The binder covers a mostly helical surface of a bacterial plasmid stabilization system protein, where aromatic and aliphatic side chains lie among charged ones. The binder is an antibody Fv. Every structure described here, and every gain, loss or lack of effect, is estimated by computation rather than measured.

Target sequence: MSDYVLTPLAQADIFDIWSAITEDDDQAADRVEQAIFDACAFLAAGPGRGHTRPDLTVLPLRFWTLTRYPSYAIVYRSETEPLQIIAVLHGRRNMRRLLEGRQ

Starting design: VH: QVQLVQSGAEVKKPGASVKVSCKASGYIKKRSMRTWVRQAPGQGLEWMGWIIIGRGFTNYAQRLQGRVTMTTDTSTSTAYMELRSLRSDDTAVYYCARIELRKSEDSDYPFPPWGQGTLVTVSS VL: DIQMTQSPSSLSASVGDRVTITCRASQSIENFLNWYQQKPGKAPKLLISAGDDRRSGVPSRFSGSGSGTDFTLTISSLQPDDFATYYCQQDFYMRDTFGQGTKLEIK

The two are predicted to dock like this:
Amino acid sequence: MSDYVLTPLAQADIFDIWSAITEDDDQAADRVEQAIFDACAFLAAGPGRGHTRPDLTVLPLRFWTLTRYPSYAIVYRSETEPLQIIAVLHGRRNMRRLLEGRQ
Amino acid sequence: QVQLVQSGAEVKKPGASVKVSCKASGYIKKRSMRTWVRQAPGQGLEWMGWIIIGRGFTNYAQRLQGRVTMTTDTSTSTAYMELRSLRSDDTAVYYCARIELRKSEDSDYPFPPWGQGTLVTVSS
Amino acid sequence: DIQMTQSPSSLSASVGDRVTITCRASQSIENFLNWYQQKPGKAPKLLISAGDDRRSGVPSRFSGSGSGTDFTLTISSLQPDDFATYYCQQDFYMRDTFGQGTKLEIK
Repeated sequence: MSDYVLTPLAQADIFDIWSAITEDDDQAADRVEQAIFDACAFLAAGPGRGHTRPDLTVLPLRFWTLTRYPSYAIVYRSETEPLQIIAVLHGRRNMRRLLEGRQ
Repeated sequence: QVQLVQSGAEVKKPGASVKVSCKASGYIKKRSMRTWVRQAPGQGLEWMGWIIIGRGFTNYAQRLQGRVTMTTDTSTSTAYMELRSLRSDDTAVYYCARIELRKSEDSDYPFPPWGQGTLVTVSS
Repeated sequence: DIQMTQSPSSLSASVGDRVTITCRASQSIENFLNWYQQKPGKAPKLLISAGDDRRSGVPSRFSGSGSGTDFTLTISSLQPDDFATYYCQQDFYMRDTFGQGTKLEIK
């Protein structure tokens, strides 16, 4: 019951990540996808575990970098119940612009 | 290599529903996005929404919210679009396509296949 | 909502002419802009992705340019096969907004 929800755009992010990896390695794509879901569940159990990025946004969003796949970050609202996953990002180049389109 | 084959043309009365299918032929990954786009006679392309086969994730155009349902059958690699409470201005050719975000910054965007289109005519 | 505005809505030209079609987005979409060609009774065909990336098999007379909000499709020397309707489309926000189309007719 302390679950999370994925916004439609976060769902699309996960699909885009999976699709990009599966061009080379289907099993690696599945492992990264599972790691993303595991991290979402981890954050739902402890919403304060991520950190804020005031350099990227003034919105009350928290960020969590995947431990085994550190080029991926989960962006979420910590104050909602269920916890709301706003984005799953790869790299840092587009982060500010992509988040502008999410609120 | 991948082709999207849609169900045949339909004639409906106002107030009815229509369900259009879109089946991938050839090799396909266990997850795939299917985007639905329609085109009324003499008009431009209108995005309706997408569904991700394998997960069932959906995103619908705001003006169709409540009237459209997209579903999948993962065993046959088939996506479905159902539009309810049909009106005469829903008369259009309905396309499914693989319109996806850029997969990687350092690879070419693959040619996204479009289905052949399904004419749905709504008339009294 | 991102609005995509094409100009002109229709255009008459002769074989050999240089043709320019523009597309404006209501907000920045970076380079996430695609150009499609559609002939009557056919599904759209992708010509240009990412603003300027011509797809394999598309003739070199087609080119795209622009970024941010303003984009251009250019046909450098019009051929008989190029008479069609052209659409721009953004895929930055995963809500695939299309321009209203530009019909290119033979003069």

Binder residues carry the prefix H: (heavy chain) or L: (light chain), and target residues have no prefix. Numbering runs sequentially along each chain and follows no antibody scheme. The starting design cannot be placed reliably on the target.

## Design 1: L:Glu30

Replacing L:Glu30 with Tyr in CDR-L1 ranks worse than the starting design. An aromatic ring takes the place of a negative charge, but neither version has a dependable binding mode, so contacts cannot explain the decline.

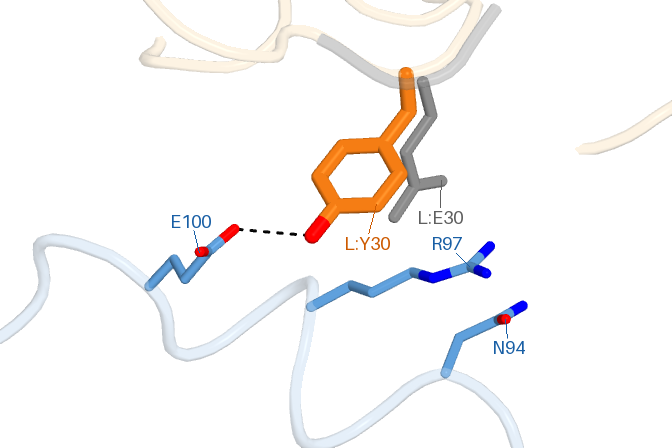
L:Glu30 to Tyr, with the old side chain in gray, the new one in orange, and target Asn94, Arg97 and Glu100 in blue. In every panel, a dashed line is a polar contact in that particular model; the discussion ignores those that don't recur across predictions.

## Design 2: H:Arg31 and L:Glu30

H:Arg31 to His in CDR-H1, together with L:Glu30 to Ser, scores below the starting design. Both replacements shorten a side chain and largely or wholly remove its charge. The binder's placement remains uncertain, their effects cannot be separated, and neither is kept.

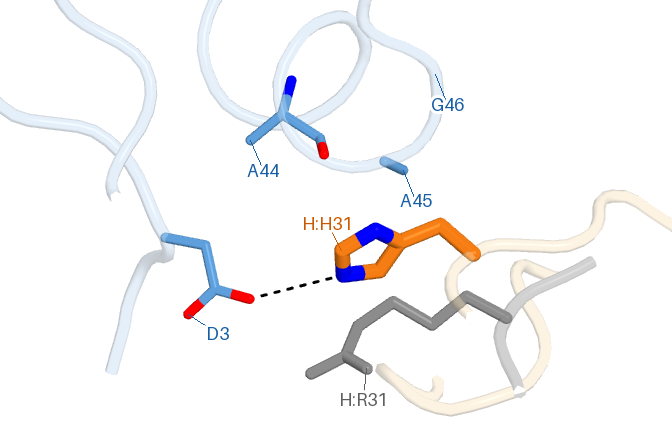
H:Arg31 to His, with the old binder laid onto the new pose, near target Asp3, Ala44, Ala45 and Gly46.

## Design 3: H:Leu101

H:Leu101 to Tyr in CDR-H3 ranks about level with the starting design, which remains the best design so far. Exchanging one bulky side chain for another leaves the binding mode unresolved.

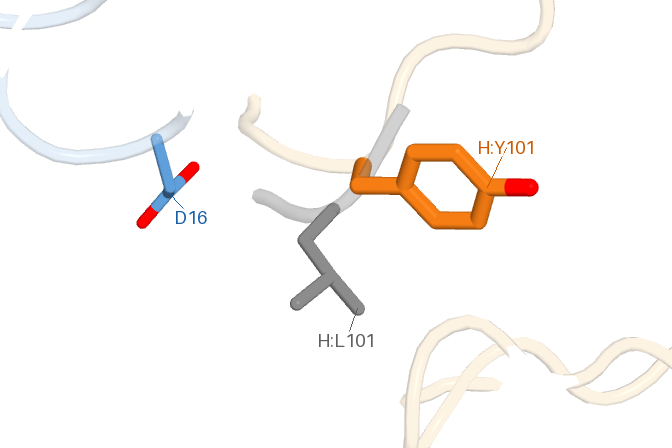
H:Leu101 to Tyr beside target Asp16.

## Design 4: H:Leu101

H:Leu101 to Gly is predicted to stabilize the complex and is carried forward. The binder now takes a defined position, in which H:Gly101 only grazes Asp16. The benefit is therefore probably indirect: glycine has no side chain and allows unusual backbone angles, which may let CDR-H3 settle against the helix as it cannot with leucine or tyrosine.

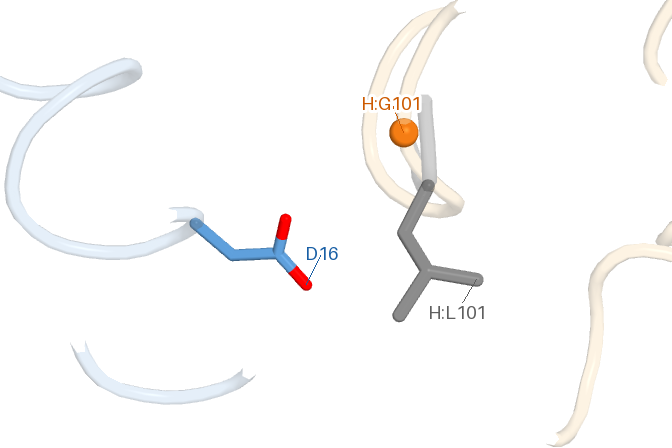
H:Leu101 to Gly beside target Asp16.

## Design 5: H:Arg31

With H:Arg31 to His alone, predicted affinity falls sharply, and arginine stays. In the best design so far, H:Arg31 rests against Phe15, Trp18 and Glu33 and forms a salt bridge with Glu33. With histidine, the binder loses its defined position. At this stage the interface appears to depend on the reach or charge of arginine.

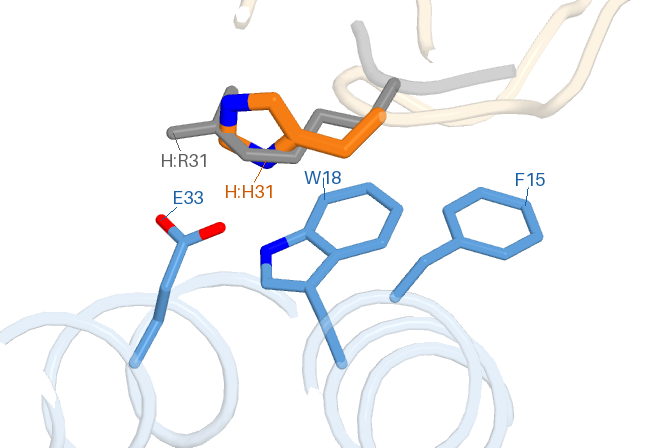
H:Arg31 to His, with the variant laid onto the earlier pose, near target Phe15, Trp18 and Glu33.

## Design 6: H:Arg55

H:Arg55 to Trp in CDR-H2 ranks far better and gives the best design so far. Arginine forms a salt bridge with Glu33 and leans on Phe37. Tryptophan lies against Ile14, Phe15, Glu33 and Phe37, and hydrogen-bonds to Glu33. Its indole probably suits this site because it covers a broad nonpolar patch while still offering a donor to the neighboring carboxylate.

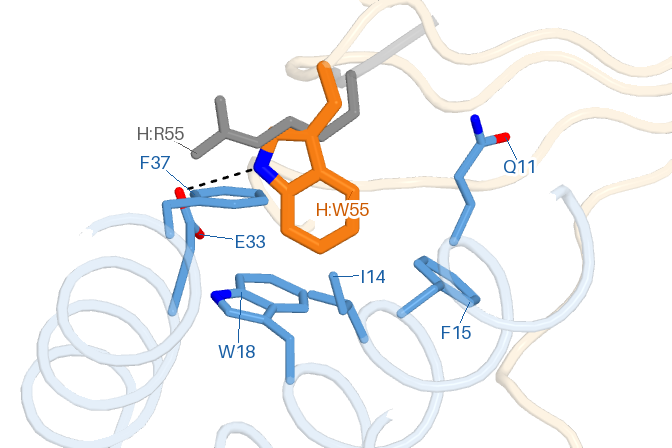
H:Arg55 to Trp among target Gln11, Ile14, Phe15, Trp18, Glu33 and Phe37.

## Design 7: H:Arg102

H:Arg102 to Val in CDR-H3 is predicted to be very harmful and is dropped. Arginine forms salt bridges with Asp13 and Asp16, and also engages Asp16 through packing and a backbone hydrogen bond. Valine makes no lasting contact, and new packing between L:Tyr93 and Leu9 does not compensate. Pairing with the aspartates seems to outweigh any repulsion from the target's own nearby Arg102.

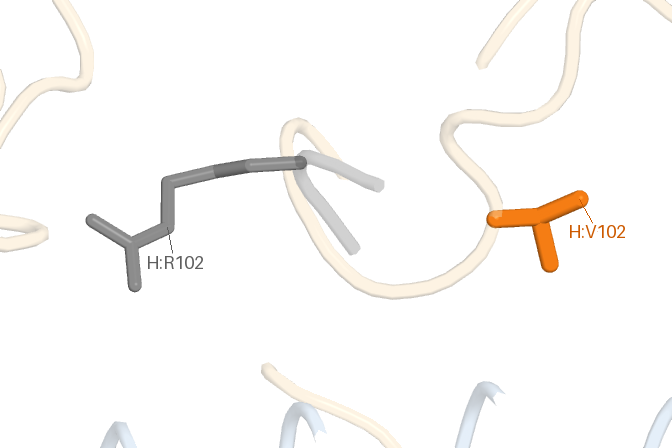
H:Arg102 to Val, with the old binder laid onto the new pose and no target residue close enough to be drawn.

## Design 8: H:Ile52 and H:Phe57

H:Ile52 to Leu with H:Phe57 to Ser, both in CDR-H2, scores far below the best design so far. Beforehand, H:Ile52 contacts Phe15, and H:Phe57 covers Leu6, Gln11 and Phe37. Afterward, the binder has no reliable placement. Loss of the aromatic ring is a plausible cause, although the altered branching at H:52 may also matter.

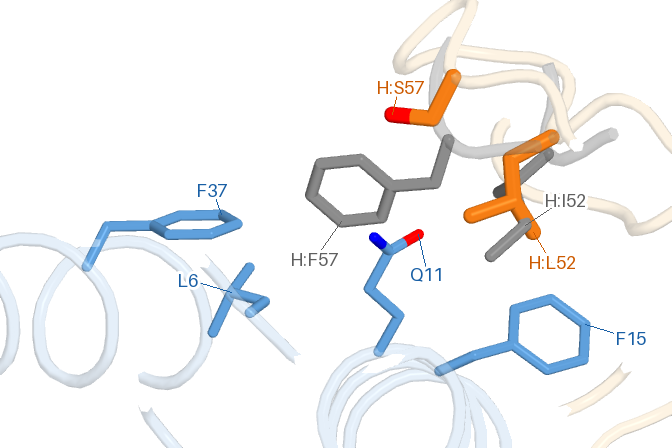
H:Phe57 to Ser and H:Ile52 to Leu, with target Leu6, Gln11, Phe15 and Phe37.

## Design 9: H:Ser32 and H:Gly101

H:Ser32 to His in CDR-H1, combined with H:Gly101 to Leu, is predicted to destabilize the complex strongly. Either residue at H:32 only brushes Phe15, while leucine loses glycine's light touch on Phe15 and Asp16. H:Arg102 gives up its salt bridge with Asp13 and its proximity to target Arg102, and L:Tyr93 gains contact with Leu9. Bulk at H:101 may displace the neighboring arginine, though the histidine could contribute. Neither replacement is kept.

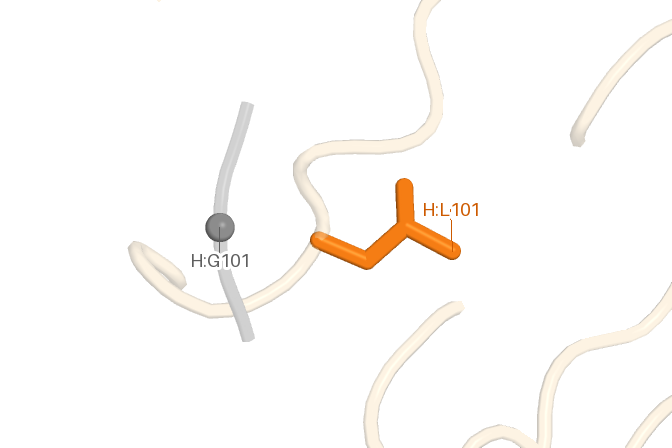
H:Gly101 to Leu, with the old binder laid onto the new pose and no target residue within drawing range.

## Design 10: H:Arg102

H:Arg102 to Thr ranks far worse than the best design so far. The salt bridges with Asp13 and Asp16 disappear, leaving only marginal contact with Ser19 and Glu23. Since polar threonine and nonpolar valine both fare badly, the site probably needs length and positive charge.

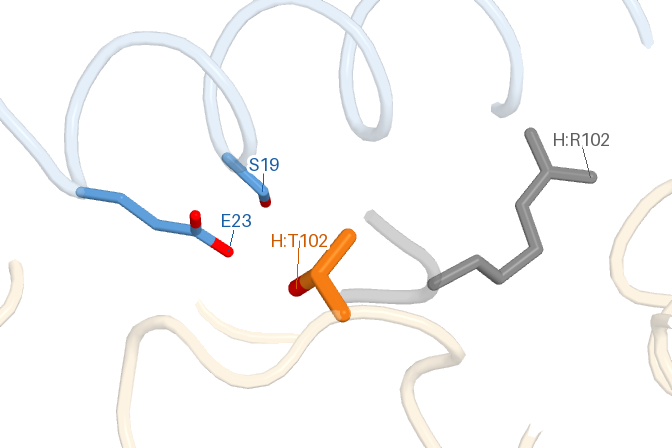
H:Arg102 to Thr, with the old binder laid onto the new pose, near target Ser19 and Glu23.

## Design 11: H:Arg31, H:Ile52 and L:Tyr93

With H:Arg31 to Leu, H:Ile52 to Met and L:Tyr93 to Phe, predicted affinity falls steeply, and all three are discarded. The binding mode becomes uncertain. Leucine cannot reproduce arginine's salt bridge with Glu33, and flexible methionine may fit Phe15 less well than isoleucine. L:Tyr93, in CDR-L3, only skims Leu9 and Gly101 of the target beforehand, so the heavy-chain replacements are likelier causes, though none is isolated.

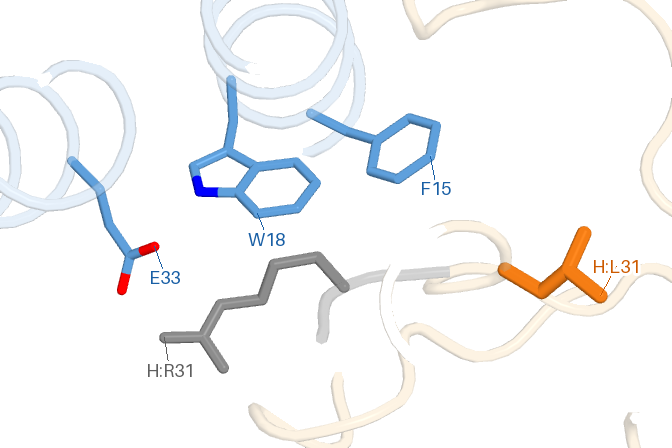
H:Arg31 to Leu, with the variant laid onto the earlier pose, near target Phe15, Trp18 and Glu33.

## Design 12: H:Asp106

H:Asp106 to Glu in CDR-H3 is predicted to be harmless but brings no gain, and it is not kept. Aspartate hardly reaches Glu23, whereas the longer glutamate brings its negative charge close to it. Any repulsion appears small, perhaps because water screens the charges.

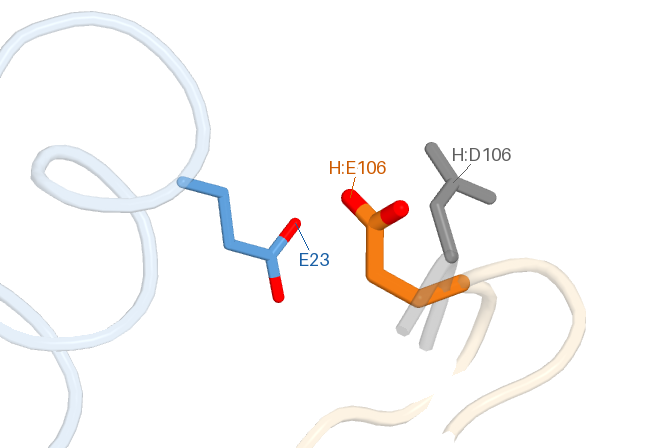
H:Asp106 to Glu beside target Glu23.

## Design 13: H:Arg31

H:Arg31 to His, now alongside H:Trp55, scores about the same as the best design so far and is not adopted. Histidine retains the packing against Phe15 and Trp18, and it contacts Glu33 with a hydrogen bond in place of the salt bridge. Elsewhere, H:Lys29 gains a hydrogen bond to the Thr22 backbone, and H:Trp50 meets Pro8.

The same replacement is predicted to be very harmful in design 5, which differs only at H:55. Tryptophan there presumably anchors the binder well enough to make the salt bridge dispensable.

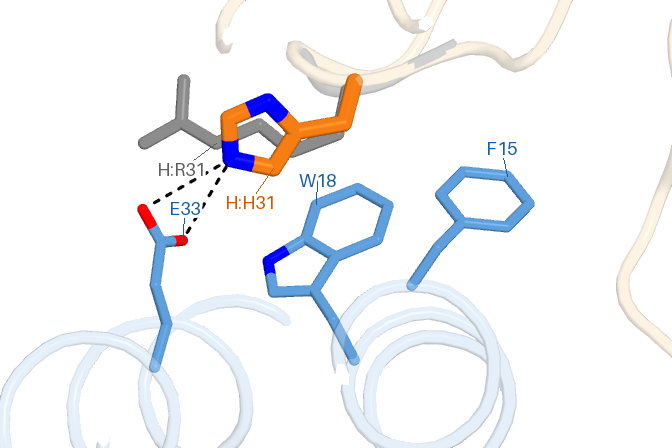
H:Arg31 to His with target Phe15, Trp18 and Glu33.

## Design 14: H:Phe57 and H:Lys103

With H:Phe57 to Trp and H:Lys103 to Tyr, predicted affinity rises, and both are carried forward. The larger ring at H:57 keeps Leu6, Gln11 and Phe37 and also reaches Ile14. In CDR-H3, lysine has no persistent partner, whereas tyrosine lies against Asp16 and Arg93 and hydrogen-bonds to Arg93. A neutral phenol plausibly suits this mixed-charge spot better than a cation does.

H:Glu105 also gains a backbone hydrogen bond to Glu23, and L:Phe92 meets Leu98. The improvement cannot be assigned to either replacement alone.

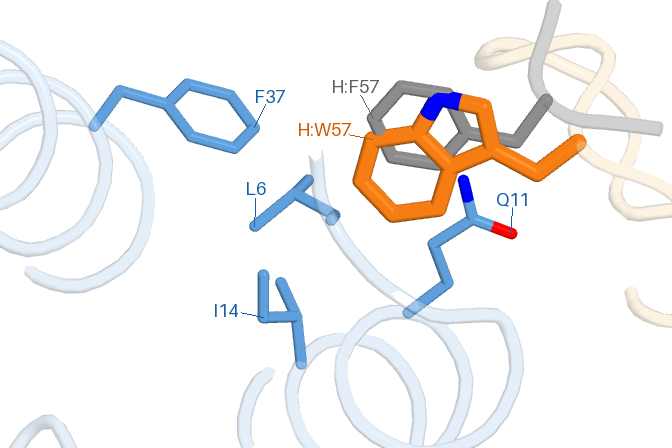
H:Phe57 to Trp with target Leu6, Gln11, Ile14 and Phe37.

## Design 15: H:Trp55

H:Trp55 to Thr is predicted to destabilize the complex severely, so tryptophan stays. The indole spans Ile14, Phe15, Trp18, Glu33 and Phe37 and donates a hydrogen bond to Glu33. With threonine, no dependable arrangement emerges. Its side chain is probably too small to cover the patch, which supports an anchoring role for H:Trp55.

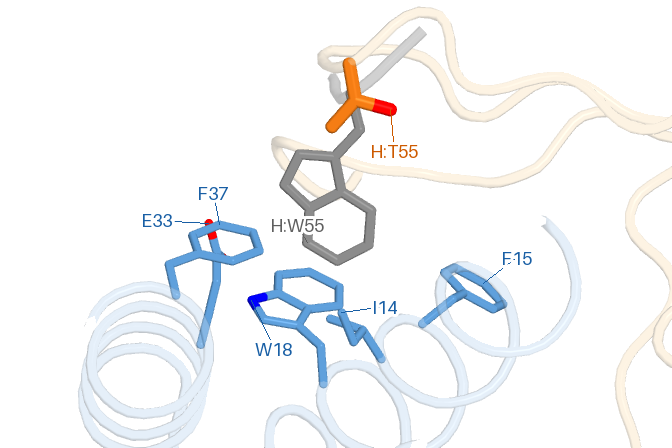
H:Trp55 to Thr, with the variant laid onto the earlier pose, among target Ile14, Phe15, Trp18, Glu33 and Phe37.

## Design 16: H:Arg31, H:Ser107 and L:Asn31

The combination of H:Arg31 to His, H:Ser107 to Val and L:Asn31 to Ser is predicted to be helpful and becomes the best design so far. Histidine again stays against Phe15 and Trp18 and trades the Glu33 salt bridge for a hydrogen bond. Neither H:107 in CDR-H3 nor L:31 in CDR-L1 engages the target consistently, before or after, and L:Met94 loses its contact with Ala12. These contacts do not explain the gain, and no single replacement can be credited.

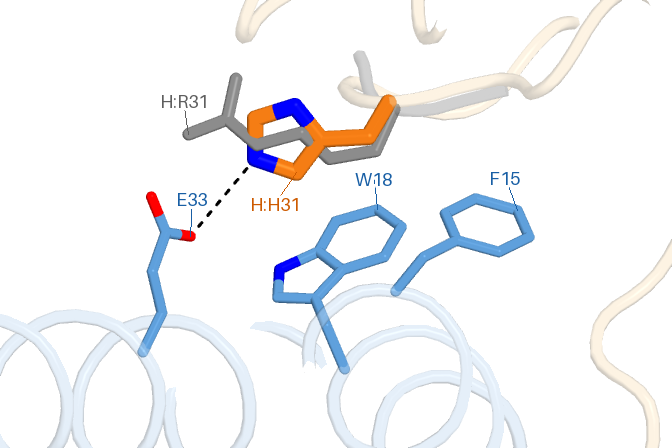
H:Arg31 to His beside target Phe15, Trp18 and Glu33.

## Design 17: L:Glu30 and L:Met94

L:Glu30 to Tyr with L:Met94 to Leu ranks worse, and the pair is dropped. Tyrosine preserves glutamate's packing against Arg97 and adds a hydrogen bond to that residue's backbone. In CDR-L3, leucine contacts Leu9 as methionine does. The contacts give no clear reason for the decline. Tyrosine also ranks worse in design 1, so the negative charge may be useful, but the leucine cannot be ruled out.

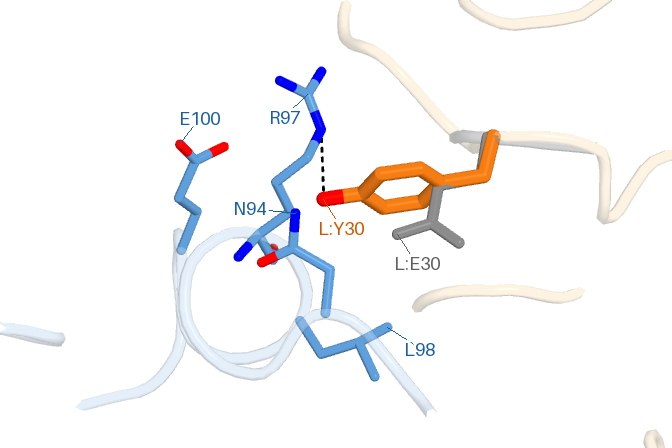
L:Glu30 to Tyr with target Asn94, Arg97, Leu98 and Glu100.

## Design 18: H:Gly101, H:Ser104 and L:Tyr93

H:Gly101 to Val, H:Ser104 to Gly and L:Tyr93 to Asp together score below the best design so far. Valine loses glycine's faint contacts with Phe15, Asp16 and Ser19, and removing the serine ends a hydrogen bond to Glu23. Aspartate gives up tyrosine's packing against target Gly101 and only grazes Leu9.

H:Arg102 also loses its backbone hydrogen bond to Asp16, and H:Asp106 approaches the like-charged Glu23, although L:Met94 regains Ala12. The pattern suggests a shifted CDR-H3, but the share of each replacement is unknown.

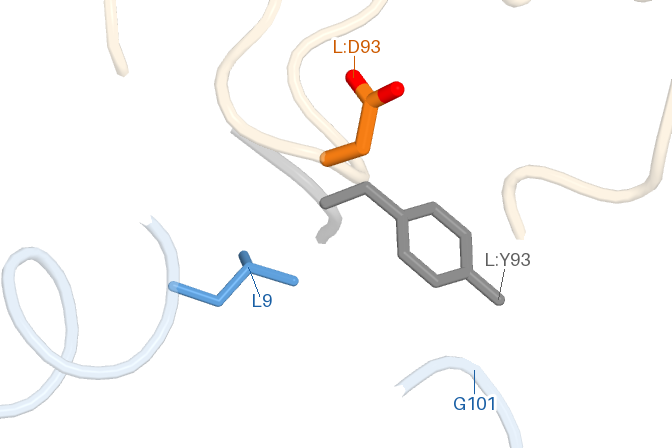
L:Tyr93 to Asp with target Leu9 and Gly101.

## The final design and what the target favors

Design 16 is the best overall. It ranks far better than the start and has a confidently predicted interface. It carries H:Arg31 to His, H:Arg55 to Trp, H:Phe57 to Trp, H:Leu101 to Gly, H:Lys103 to Tyr, H:Ser107 to Val and L:Asn31 to Ser.

Final design: VH: QVQLVQSGAEVKKPGASVKVSCKASGYIKKHSMRTWVRQAPGQGLEWMGWIIIGWGWTNYAQRLQGRVTMTTDTSTSTAYMELRSLRSDDTAVYYCARIEGRYSEDVDYPFPPWGQGTLVTVSS VL: DIQMTQSPSSLSASVGDRVTITCRASQSIESFLNWYQQKPGKAPKLLISAGDDRRSGVPSRFSGSGSGTDFTLTISSLQPDDFATYYCQQDFYMRDTFGQGTKLEIK

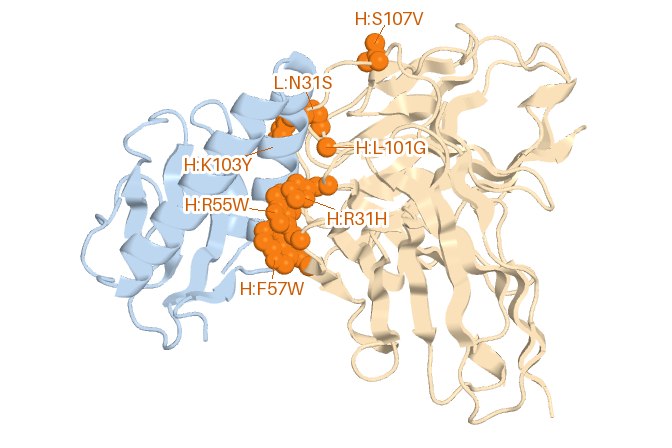
The whole final complex, with the target in pale blue, the binder in pale orange, and side chains that differ from the start as orange spheres.

The predictions favor large aromatic side chains over the nonpolar patch formed by Leu6, Ile14, Phe15, Trp18 and Phe37. Tryptophan at H:55 has the clearest support, with H:Trp57 and H:Ile52 extending the coverage. At H:31, they favor a residue that lies against Phe15 and Trp18 while bonding to Glu33: arginine, or histidine once H:Trp55 is present.

At the acidic Asp13 and Asp16, they favor arginine at H:102, preceded by glycine at H:101. H:Tyr103 and H:Ser104 add hydrogen bonds to Arg93 and Glu23, and the light chain adds packing against Leu9, Arg97, Leu98 and target Gly101, although the evidence for these comes mostly from combined replacements.

The choices predicted to be harmful are a small side chain at H:55, a short uncharged one at H:102, bulk at H:101 and tyrosine at L:30. Less certainly, the predictions also argue against removing the ring at H:57 or placing a purely nonpolar residue at H:31.